# Tuning a minibinder against 8-oxo-dGTP diphosphatase

The target is a bacterial 8-oxo-dGTP diphosphatase.

Target sequence: MCAGPPKNIAVTAALIPCQDRIFIAQRPPHKKFGLLWEFPGGKVETGESLQSSLIREIDEELCWKIQVGEFYQHVQCRFQGFSVDLYAFWCTIEGGSLCLREHVAYHWACLDELSRFDFTLADRRLVSSLGRLRAIPHGGVATSYFS

Starting minibinder: EVEFNMTEDELMKLLREAKAKYGYKFSPETEKKIAKALFEFLKSFGFSPENREEAIDFLFLALRYLD

Predicted complex (target, then binder):
């Protein structure tokens, strides 16, 4: 009996605020769904927590050191015993300097601006829920560093 | 053992329908990459007309994360 594909895939997304804006990035053209926009993150690897996975992905992709804050939203899709589970967390930047190692562009978007970008499908669900917020929750530590 | 039998024309029609459903516009290069990934994914799961909409939704949500 051959092993089939994995039945469960956990993925993470970072919601990185600065004042009234959230960081979004554009996928490179050579990847699946290239040139669509996303909240950065990726697959959780074996043995990682969700938070550790997100810290690793942001460092690898953007050269930022982040603190993972409150859980925001879980997006799940299922089909015939397989699932993809996306976990989005509010994050704050603790260090590093932005360097796009994978993405071809970025933008600091206001909440009402998000609908103007073509997001990957899973992230559209995050955009929809974010569009209902009246304000971005302050990041605590990051807000104190800016004032 | 589900026999998977889908022509390239049928696959491209499915992709065009999904693009229209979600309002995506892809370059021809991106479209080919997505079509290849779609074919390989559907082949491993077994795809049928009865679960077409659910399969398309799952694929477009999940495909970004599949190797």
């Amino acid at each position: 009996m051959c092993a089939g594909p994995p039945k469960n895939i956990a993925v993470t997304a970072a919601l990185i605020p600065c004042q009234d804006r959230i960081f979004i990035a554009q996928r490179p053209p050579h990847k699946k769904f290239g040139l669509l926009w996303e909240f950065p993150g990726g697959k959780v690897e074996t043995g990682e927590s969700l938070q550790s996975s997100l810290i690793r992905e942001i460092d690898e992709e953007l050269c930022w050191k982040i603190q993972v804050g409150e859980f925001y939203q879980h997006v799940q899709c299922r089909f015939q015993g397989f699932s993809v589970d996306l976990y989005a967390f509010w994050c704050t930047i603790e260090g590093g300097s932005l360097c796009l190692r994978e993405h071809v562009a970025y933008h600091w978007a206001c909440l009402d601006e998000l609908s103007r970008f073509d997001f990957t499908l899973a992230d559209r669900r995050l955009v929809s829920s974010l569009g209902r917020l009246r304000a971005i929750p302050h990041g605590g530590v990051a807000t104190s560093y800016f004032s | 053992e589900v026999e998977f039998n889908m022509t390239e024309d049928e696959l491209m029609k499915l992709l065009r329908e999904a693009k229209a459903k979600y309002g995506y516009k892809f370059s021809p290069e991106t479209e080919k990459k997505i079509a290849k990934a779609l074919f390989e994914f559907l082949k491993s799961f077994g795809f049928s007309p009865e679960n077409r909409e659910e399969a398309i939704d799952f694929l477009f949500l999940a495909l970004r994360y599949l190797d």

Every structure and every verdict on binding below was computed, not measured.

## Trial 1

The starting design, serving as the template, received three swaps: Tyr22 to Glu, Phe45 to Trp and Arg64 to Trp. Tyr22 had rested on target Leu121, Phe45 on target Phe82, and Arg64 had formed a salt bridge with target Glu38.

The predicted effect on affinity was detrimental. No reliable pose emerged. Losing the salt bridge may have mattered, but the swaps could not be judged separately.

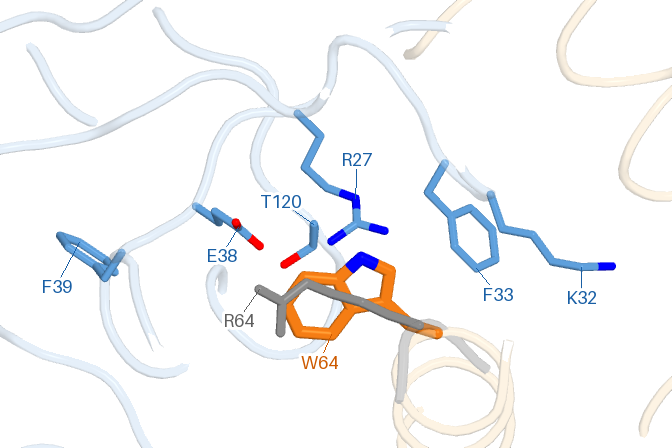
Arg64 to Trp near target Arg27, Phe33, Glu38 and Thr120, with the old side chain gray, the new one orange and target residues blue. Here and below, any dashes link polar atoms that lie close in one sampled model; only those that persist from model to model count as bonds in the text.

## Trial 2

Leu61 went to Trp, Tyr65 to Met and Asp67 to Val. On the target, Leu61 had touched Cys77, Val84 and Ala122, Tyr65 had covered Val11 and Val84, and Asp67 had paired with Lys43.

Predicted affinity was compromised, and the binder could not be placed with confidence. Crowding by tryptophan or the loss of the terminal charge pair could have contributed.

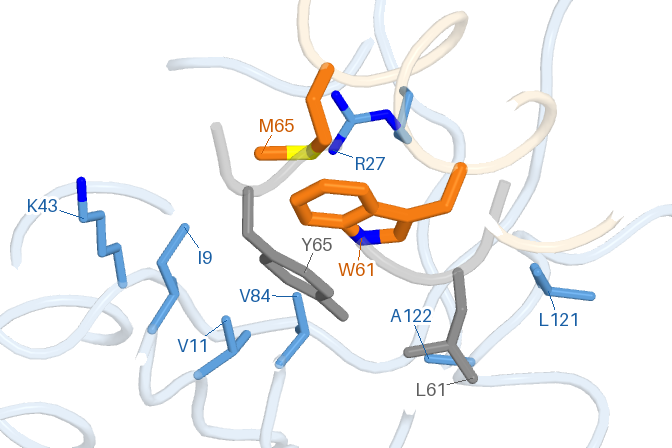
Leu61 to Trp and Tyr65 to Met near target Val11, Val84 and Ala122.

## Trial 3

The only swap was Leu61 to Ile, in the third helix, facing target Cys77, Val84 and Ala122.

Under this swap, modelled binding was worse, with no dependable pose. Isoleucine matches leucine in size but branches nearer the backbone, a shape that may have fitted poorly among this template's neighboring side chains.

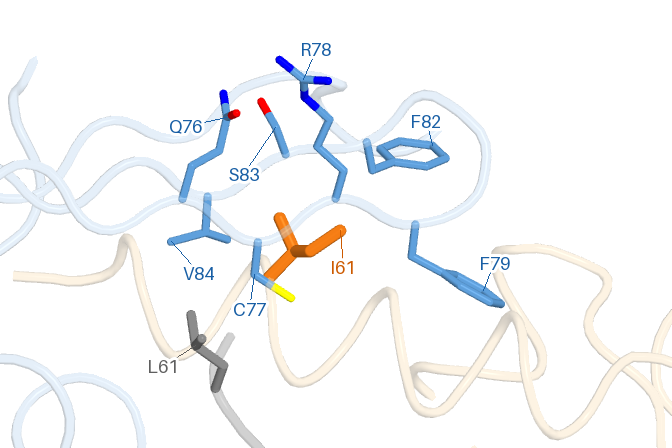
Leu61 to Ile, laid onto the template's pose, near target Cys77 and Val84.

## Trial 4

Ala55 to Asn altered a small third-helix residue that lay against target Phe79.

Predicted affinity following the swap turned out lower, and the binding mode became uncertain. A larger side chain probably had too little room beside the aromatic ring.

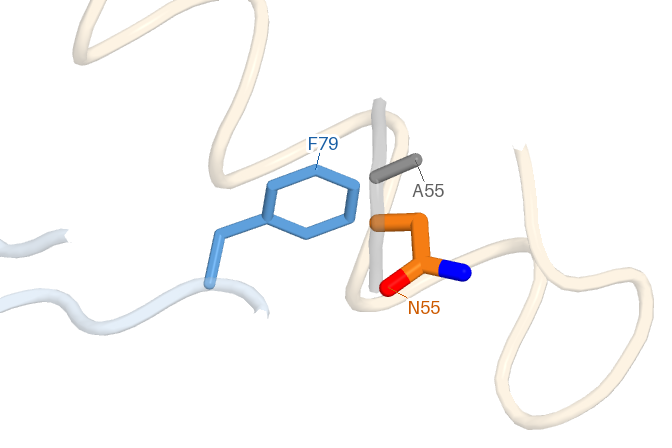
Ala55 to Asn beside target Phe79.

## Trial 5

Arg64 to Tyr was tested alone. The arginine had touched target Phe33 and Thr120 and paired with Glu38, while sitting near the like charge of Arg27.

Predicted binding went down, and no convincing complex formed. As with tryptophan earlier, a neutral ring could not supply the salt bridge, suggesting that this site favored a flexible, positive side chain despite target Arg27.

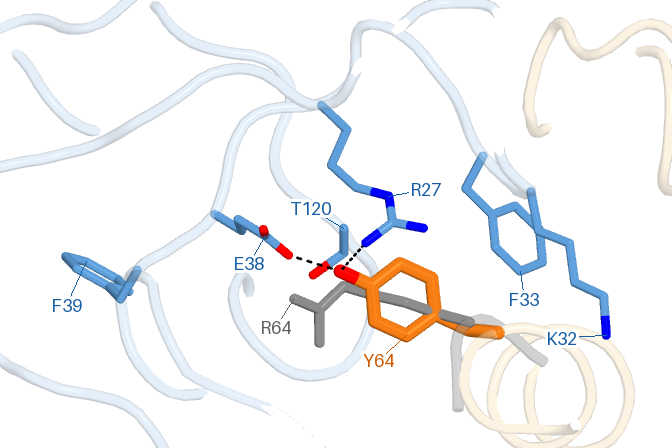
Arg64 to Tyr near target Arg27, Phe33, Glu38 and Thr120.

## Trial 6

This trial combined Phe45 to Tyr, Phe47 to Ile and Arg64 to Lys. Phe45 had leaned on target Phe82, the loop residue Phe47 had no stable target contact, and Arg64 had paired with target Glu38.

Under these swaps, the computed affinity moved upward, and the variant became the template. Tyr45 stayed on target Phe82, while Ile47 made no lasting contact. Lys64 kept its bridge to target Glu38, added one to Asp123 and hydrogen-bonded to Thr120. That richer polar network was a plausible cause, although lysine was never tested alone.

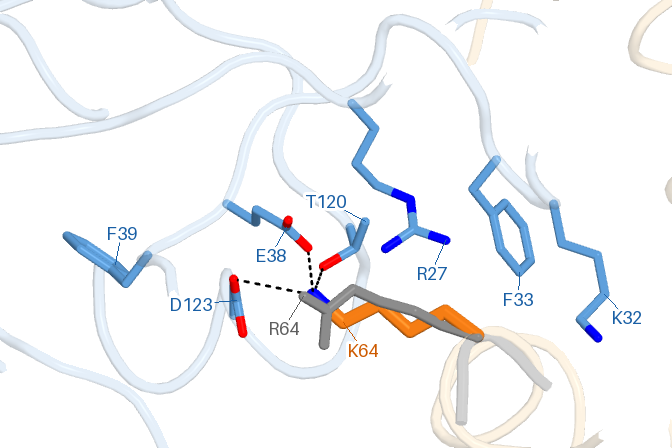
Arg64 to Lys near target Glu38, Thr120 and Asp123.

## Trial 7

The swaps were Phe60 to Met, Leu61 to Ile and Leu66 to Glu. Phe60 had touched target Phe33, Leu61 had met target Cys77, Leu121 and Arg125, and the backbone of Leu66 had hydrogen-bonded to target Lys32.

The predicted effect on affinity was strongly beneficial, and all three swaps entered the template. Met60 remained on target Phe33, Ile61 contacted target Cys77, Val84 and Leu121, and Glu66 lay against target Pro5. Binder Tyr24 also gained packing against target Phe33 and Leu121.

Isoleucine had lost ground by itself in trial 3, so its value apparently depended on context. Flexible methionine next door may have eased the fit, but Glu66 and the previous trial's swaps had also changed the setting.

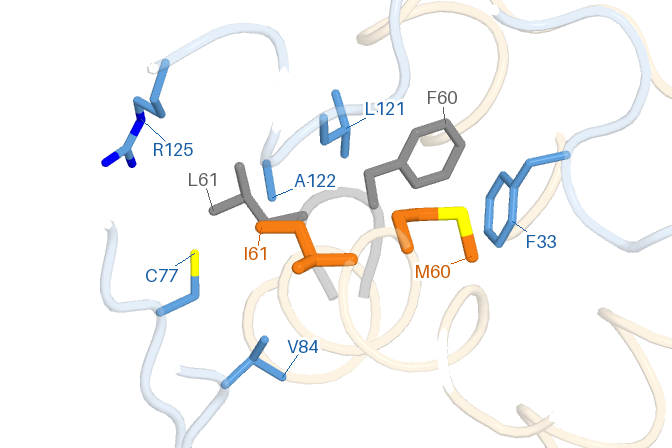
Leu61 to Ile and Phe60 to Met near target Phe33, Cys77, Val84 and Leu121.

## Trial 8

Tyr45 went to Ser, Glu54 to Gln and Asp67 to Pro. These residues had respectively touched target Phe82, touched target Phe79, and formed salt bridges with target Arg27 and Lys32.

Predicted affinity was severely compromised, leaving no trustworthy pose. Serine removed an aromatic ring and proline removed a negative side chain, and either loss might have been costly.

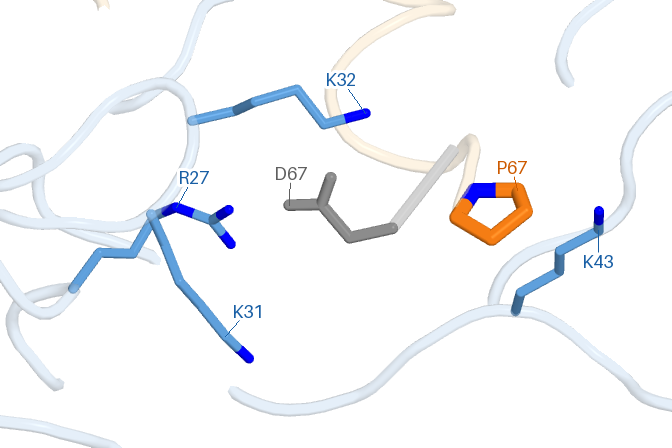
Asp67 to Pro near target Arg27, Lys32 and Lys43.

## Trial 9

Tyr22 to Phe came with Ala55 to Ile and Leu59 to Tyr. On the target, Tyr22 had contacted Leu121 and, through its backbone, Arg124. Ala55 had faced Phe79, and Leu59 had touched Pro5.

Under these swaps, modelled binding was much worse, and no clear placement was found. Phenylalanine could in principle have kept both of tyrosine's contacts, so the added bulk in the third helix seemed the likelier problem.

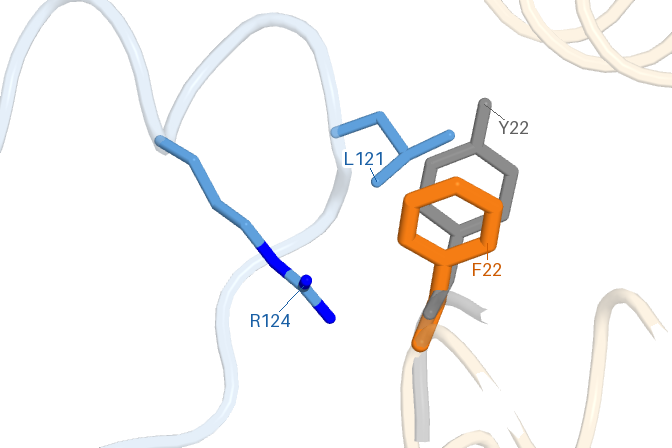
Tyr22 to Phe, laid onto the template's pose, near target Leu121 and Arg124.

## Trial 10

Tyr22 to Phe was next joined by Ser27 to Lys and Leu63 to Gln. Tyr22 had met target Leu121 and Arg124, Ser27 had only grazed target Pro29, and Leu63 had rested on target Phe33.

Predicted affinity turned out far lower, without a reliable pose. Glutamine may have weakened the nonpolar cover over target Phe33. Phe22 had now appeared in two losing variants, so the missing hydroxyl also remained a suspect.

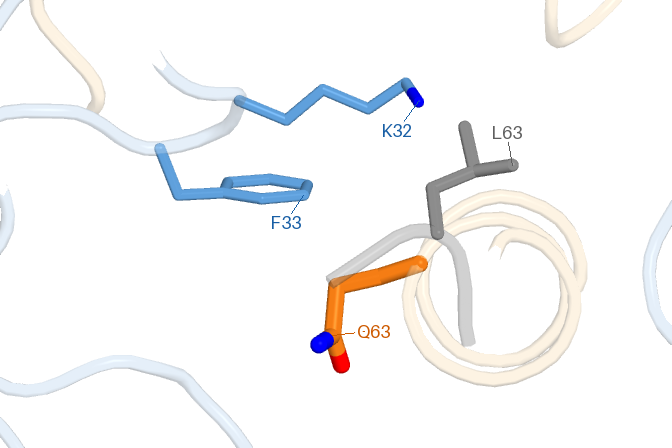
Leu63 to Gln, laid onto the template's pose, near target Lys32 and Phe33.

## Trial 11

Ile61 to Val removed one carbon from a side chain nestled against target Cys77, Val84 and Leu121.

Predicted binding went up, and Val61 was carried into the template. Valine kept the same partners, although binder Asp67 lost its salt bridge to target Lys32. The contacts did not explain the gain, but the smaller side chain may have sat with less strain in this template.

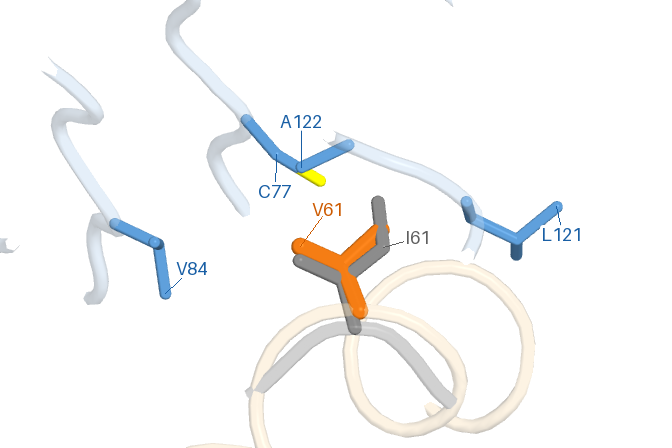
Ile61 to Val near target Cys77, Val84, Leu121 and Ala122.

## Trial 12

Three charged residues changed: Lys33 to Leu, Glu40 to Arg and Glu66 to Ala. Lys33 had hydrogen-bonded to the backbone of target His30, while Glu40 and Glu66 had touched target Ala3 and Gly4, respectively.

The computed affinity moved sharply downward. Leu33 and Arg40 held no lasting target contact, and binder Ile47 left target Phe79. Ala66 made a backbone hydrogen bond to target Lys32, and binder Tyr65 and Asp67 engaged target Lys43. These gains apparently failed to offset the losses.

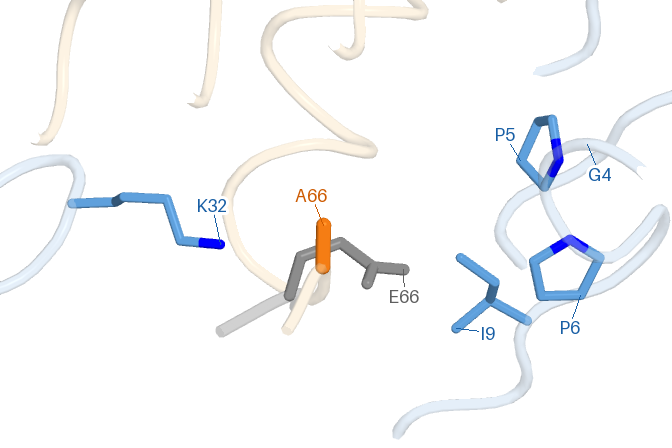
Glu66 to Ala near target Gly4, Pro5 and Lys32.

## Trial 13

The swaps were Glu3 to Leu, Glu50 to Asp and Ala55 to Leu. Only Ala55 had a consistent target partner, Phe79.

The predicted effect on affinity was strongly detrimental. Leu55 still touched target Phe79, and Leu3 and Asp50 found no steady partner. Farther away, binder Tyr24 lost its packing on target Phe33 and Leu121. The larger residue at 55 may have shifted the binder, though the other swaps could not be cleared.

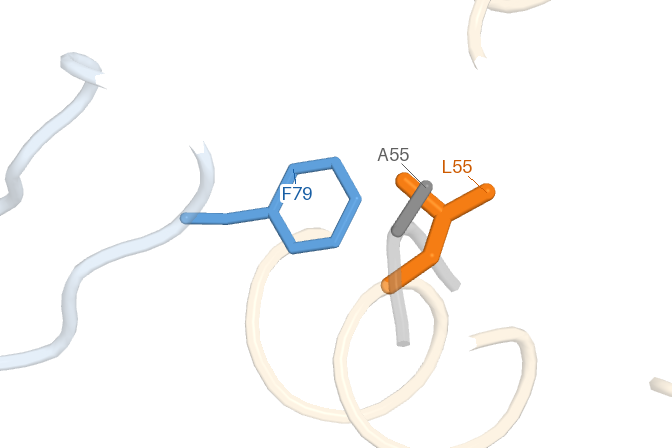
Ala55 to Leu beside target Phe79.

## Trial 14

Thr30 went to Glu, Asp57 to Glu and Met60 to Phe. Thr30 had skimmed the target loop from Pro29 to Gly34, Asp57 had no stable target contact, and Met60 had spanned target Phe33 and Leu121.

Predicted affinity was compromised. Glu30 touched target Lys32 and hydrogen-bonded to the backbone of Phe33, while Glu57 just brushed target Leu121. Phe60 kept target Phe33 but lost Leu121, as did binder Tyr24. The rigid ring may have suited this junction less well than methionine.

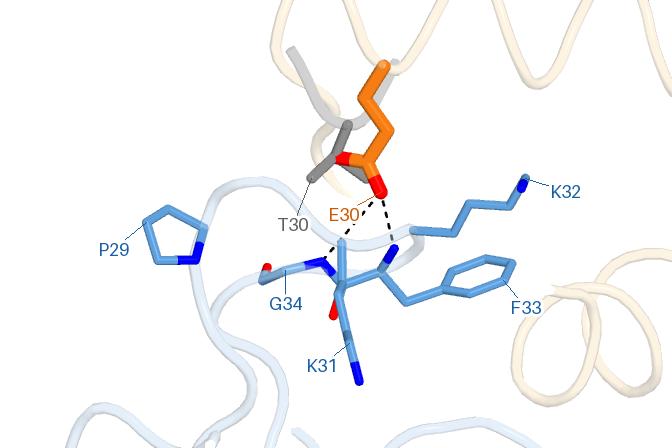
Thr30 to Glu near target Pro29, Lys31, Lys32, Phe33 and Gly34.

## Trial 15

Ser48 to Thr accompanied Ala55 to Leu and Met60 to Phe. Ser48 had no regular target partner, Ala55 had faced target Phe79, and Met60 had touched target Phe33 and Leu121.

Under these swaps, modelled binding was much worse. Thr48 remained unengaged, Leu55 stayed on target Phe79, and Phe60 again lacked the contact with target Leu121. Binder Tyr24 lost the same packing as in trial 13, and binder Phe41 left target Phe82. The repetition strengthened the suspicion that Leu55 disturbed the wider interface.

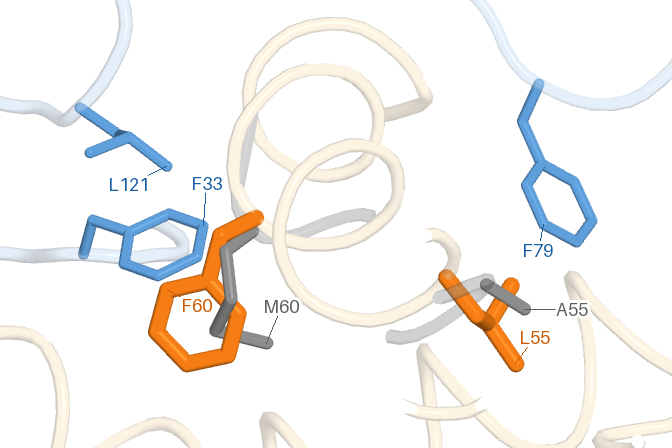
Met60 to Phe and Ala55 to Leu near target Phe33, Phe79 and Leu121.

## Trial 16

The swaps were Tyr45 to Gln, Glu54 to Leu and Ala55 to Tyr. Tyr45 had contacted target Cys2 and Phe82, and the other two had lain against target Phe79.

Predicted affinity turned out far lower, with no credible pose. Losing the ring at 45 and enlarging 55 both echoed earlier losses, and either could have been responsible.

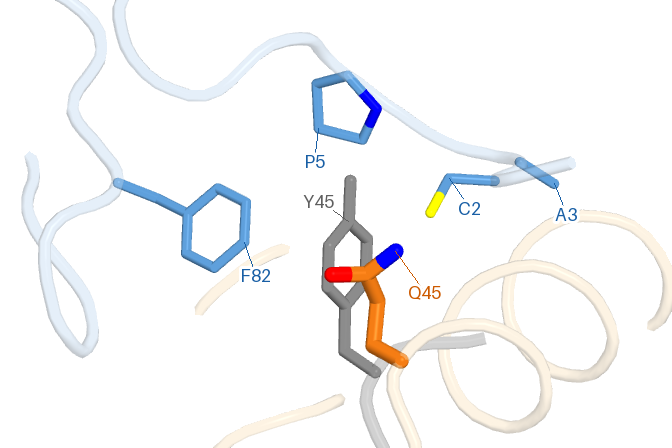
Tyr45 to Gln, laid onto the template's pose, near target Cys2 and Phe82.

## Trial 17

Tyr24 went to Leu, Glu29 to Gln and Tyr65 to Glu. On the target, Tyr24 had touched Phe33, Leu36 and Leu121 and hydrogen-bonded to the Leu121 backbone. Glu29 had met His30, and Tyr65 had covered Val11 and Val84.

Predicted binding went down steeply, and the pose was unresolved. Leucine lacked tyrosine's hydroxyl, and Glu65 put a charge where a ring had covered nonpolar valines. Both were plausible costs.

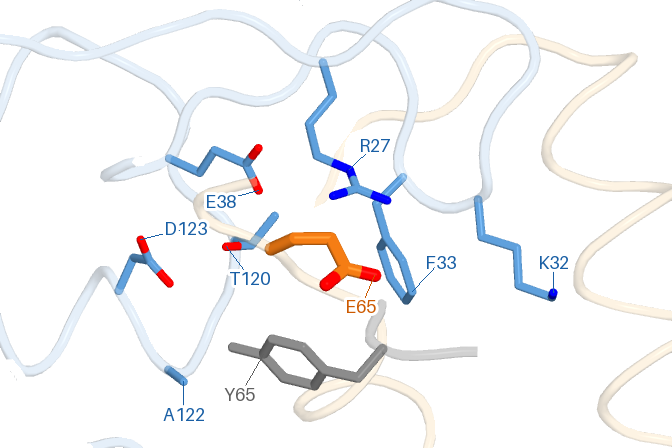
Tyr65 to Glu, laid onto the template's pose, with target Arg27, Lys32, Glu38 and Asp123 among the residues drawn.

## What the target wants from a binder

The best design came from trial 11 and carried Tyr45, Ile47, Met60, Val61, Lys64 and Glu66. It had a confidently modelled interface and was predicted to bind far better than the start.

Final minibinder: EVEFNMTEDELMKLLREAKAKYGYKFSPETEKKIAKALFEFLKSYGISPENREEAIDFLMVALKYED

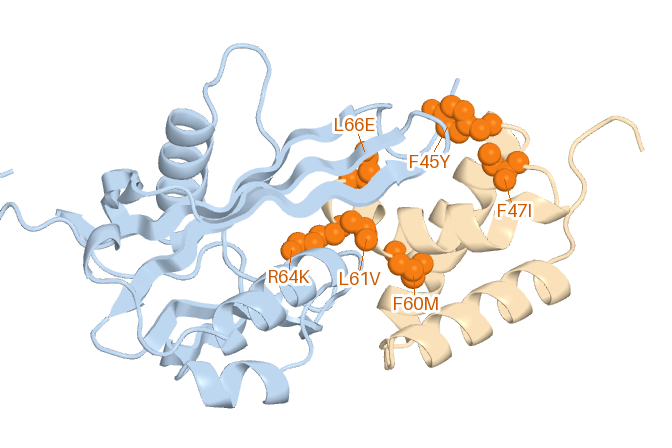
The final complex, with the target pale blue, the binder pale orange and side chains that differ from the start as orange spheres.

The predictions favored close nonpolar packing, largely from the binder's third helix. Phe58, never swapped, lay across target Cys77 to Phe79 and Phe82 to Val84. Nearby, position 55 did best as alanine against target Phe79, and position 61 as a compact valine against target Cys77, Val84 and Leu121. Flexible Met60 reached both target Phe33 and Leu121, and Lys64 supplied a positive charge for target Glu38 and Asp123.

Around this core, the favored designs kept an aromatic ring at 45 for target Phe82, Leu63 for target Phe33, and tyrosines at 22 and 24 for target Leu121 and at 65 for target Val11 and Val84. Evidence for these residues, and for Met60, Lys64 and Glu66, came only from combined swaps.

The predictions argued against enlarging position 55, putting an aromatic ring at 64, or replacing the interface aromatics with smaller polar residues. They also showed that a swap such as Leu61 to Ile could lose in one setting and belong to a winning design in another.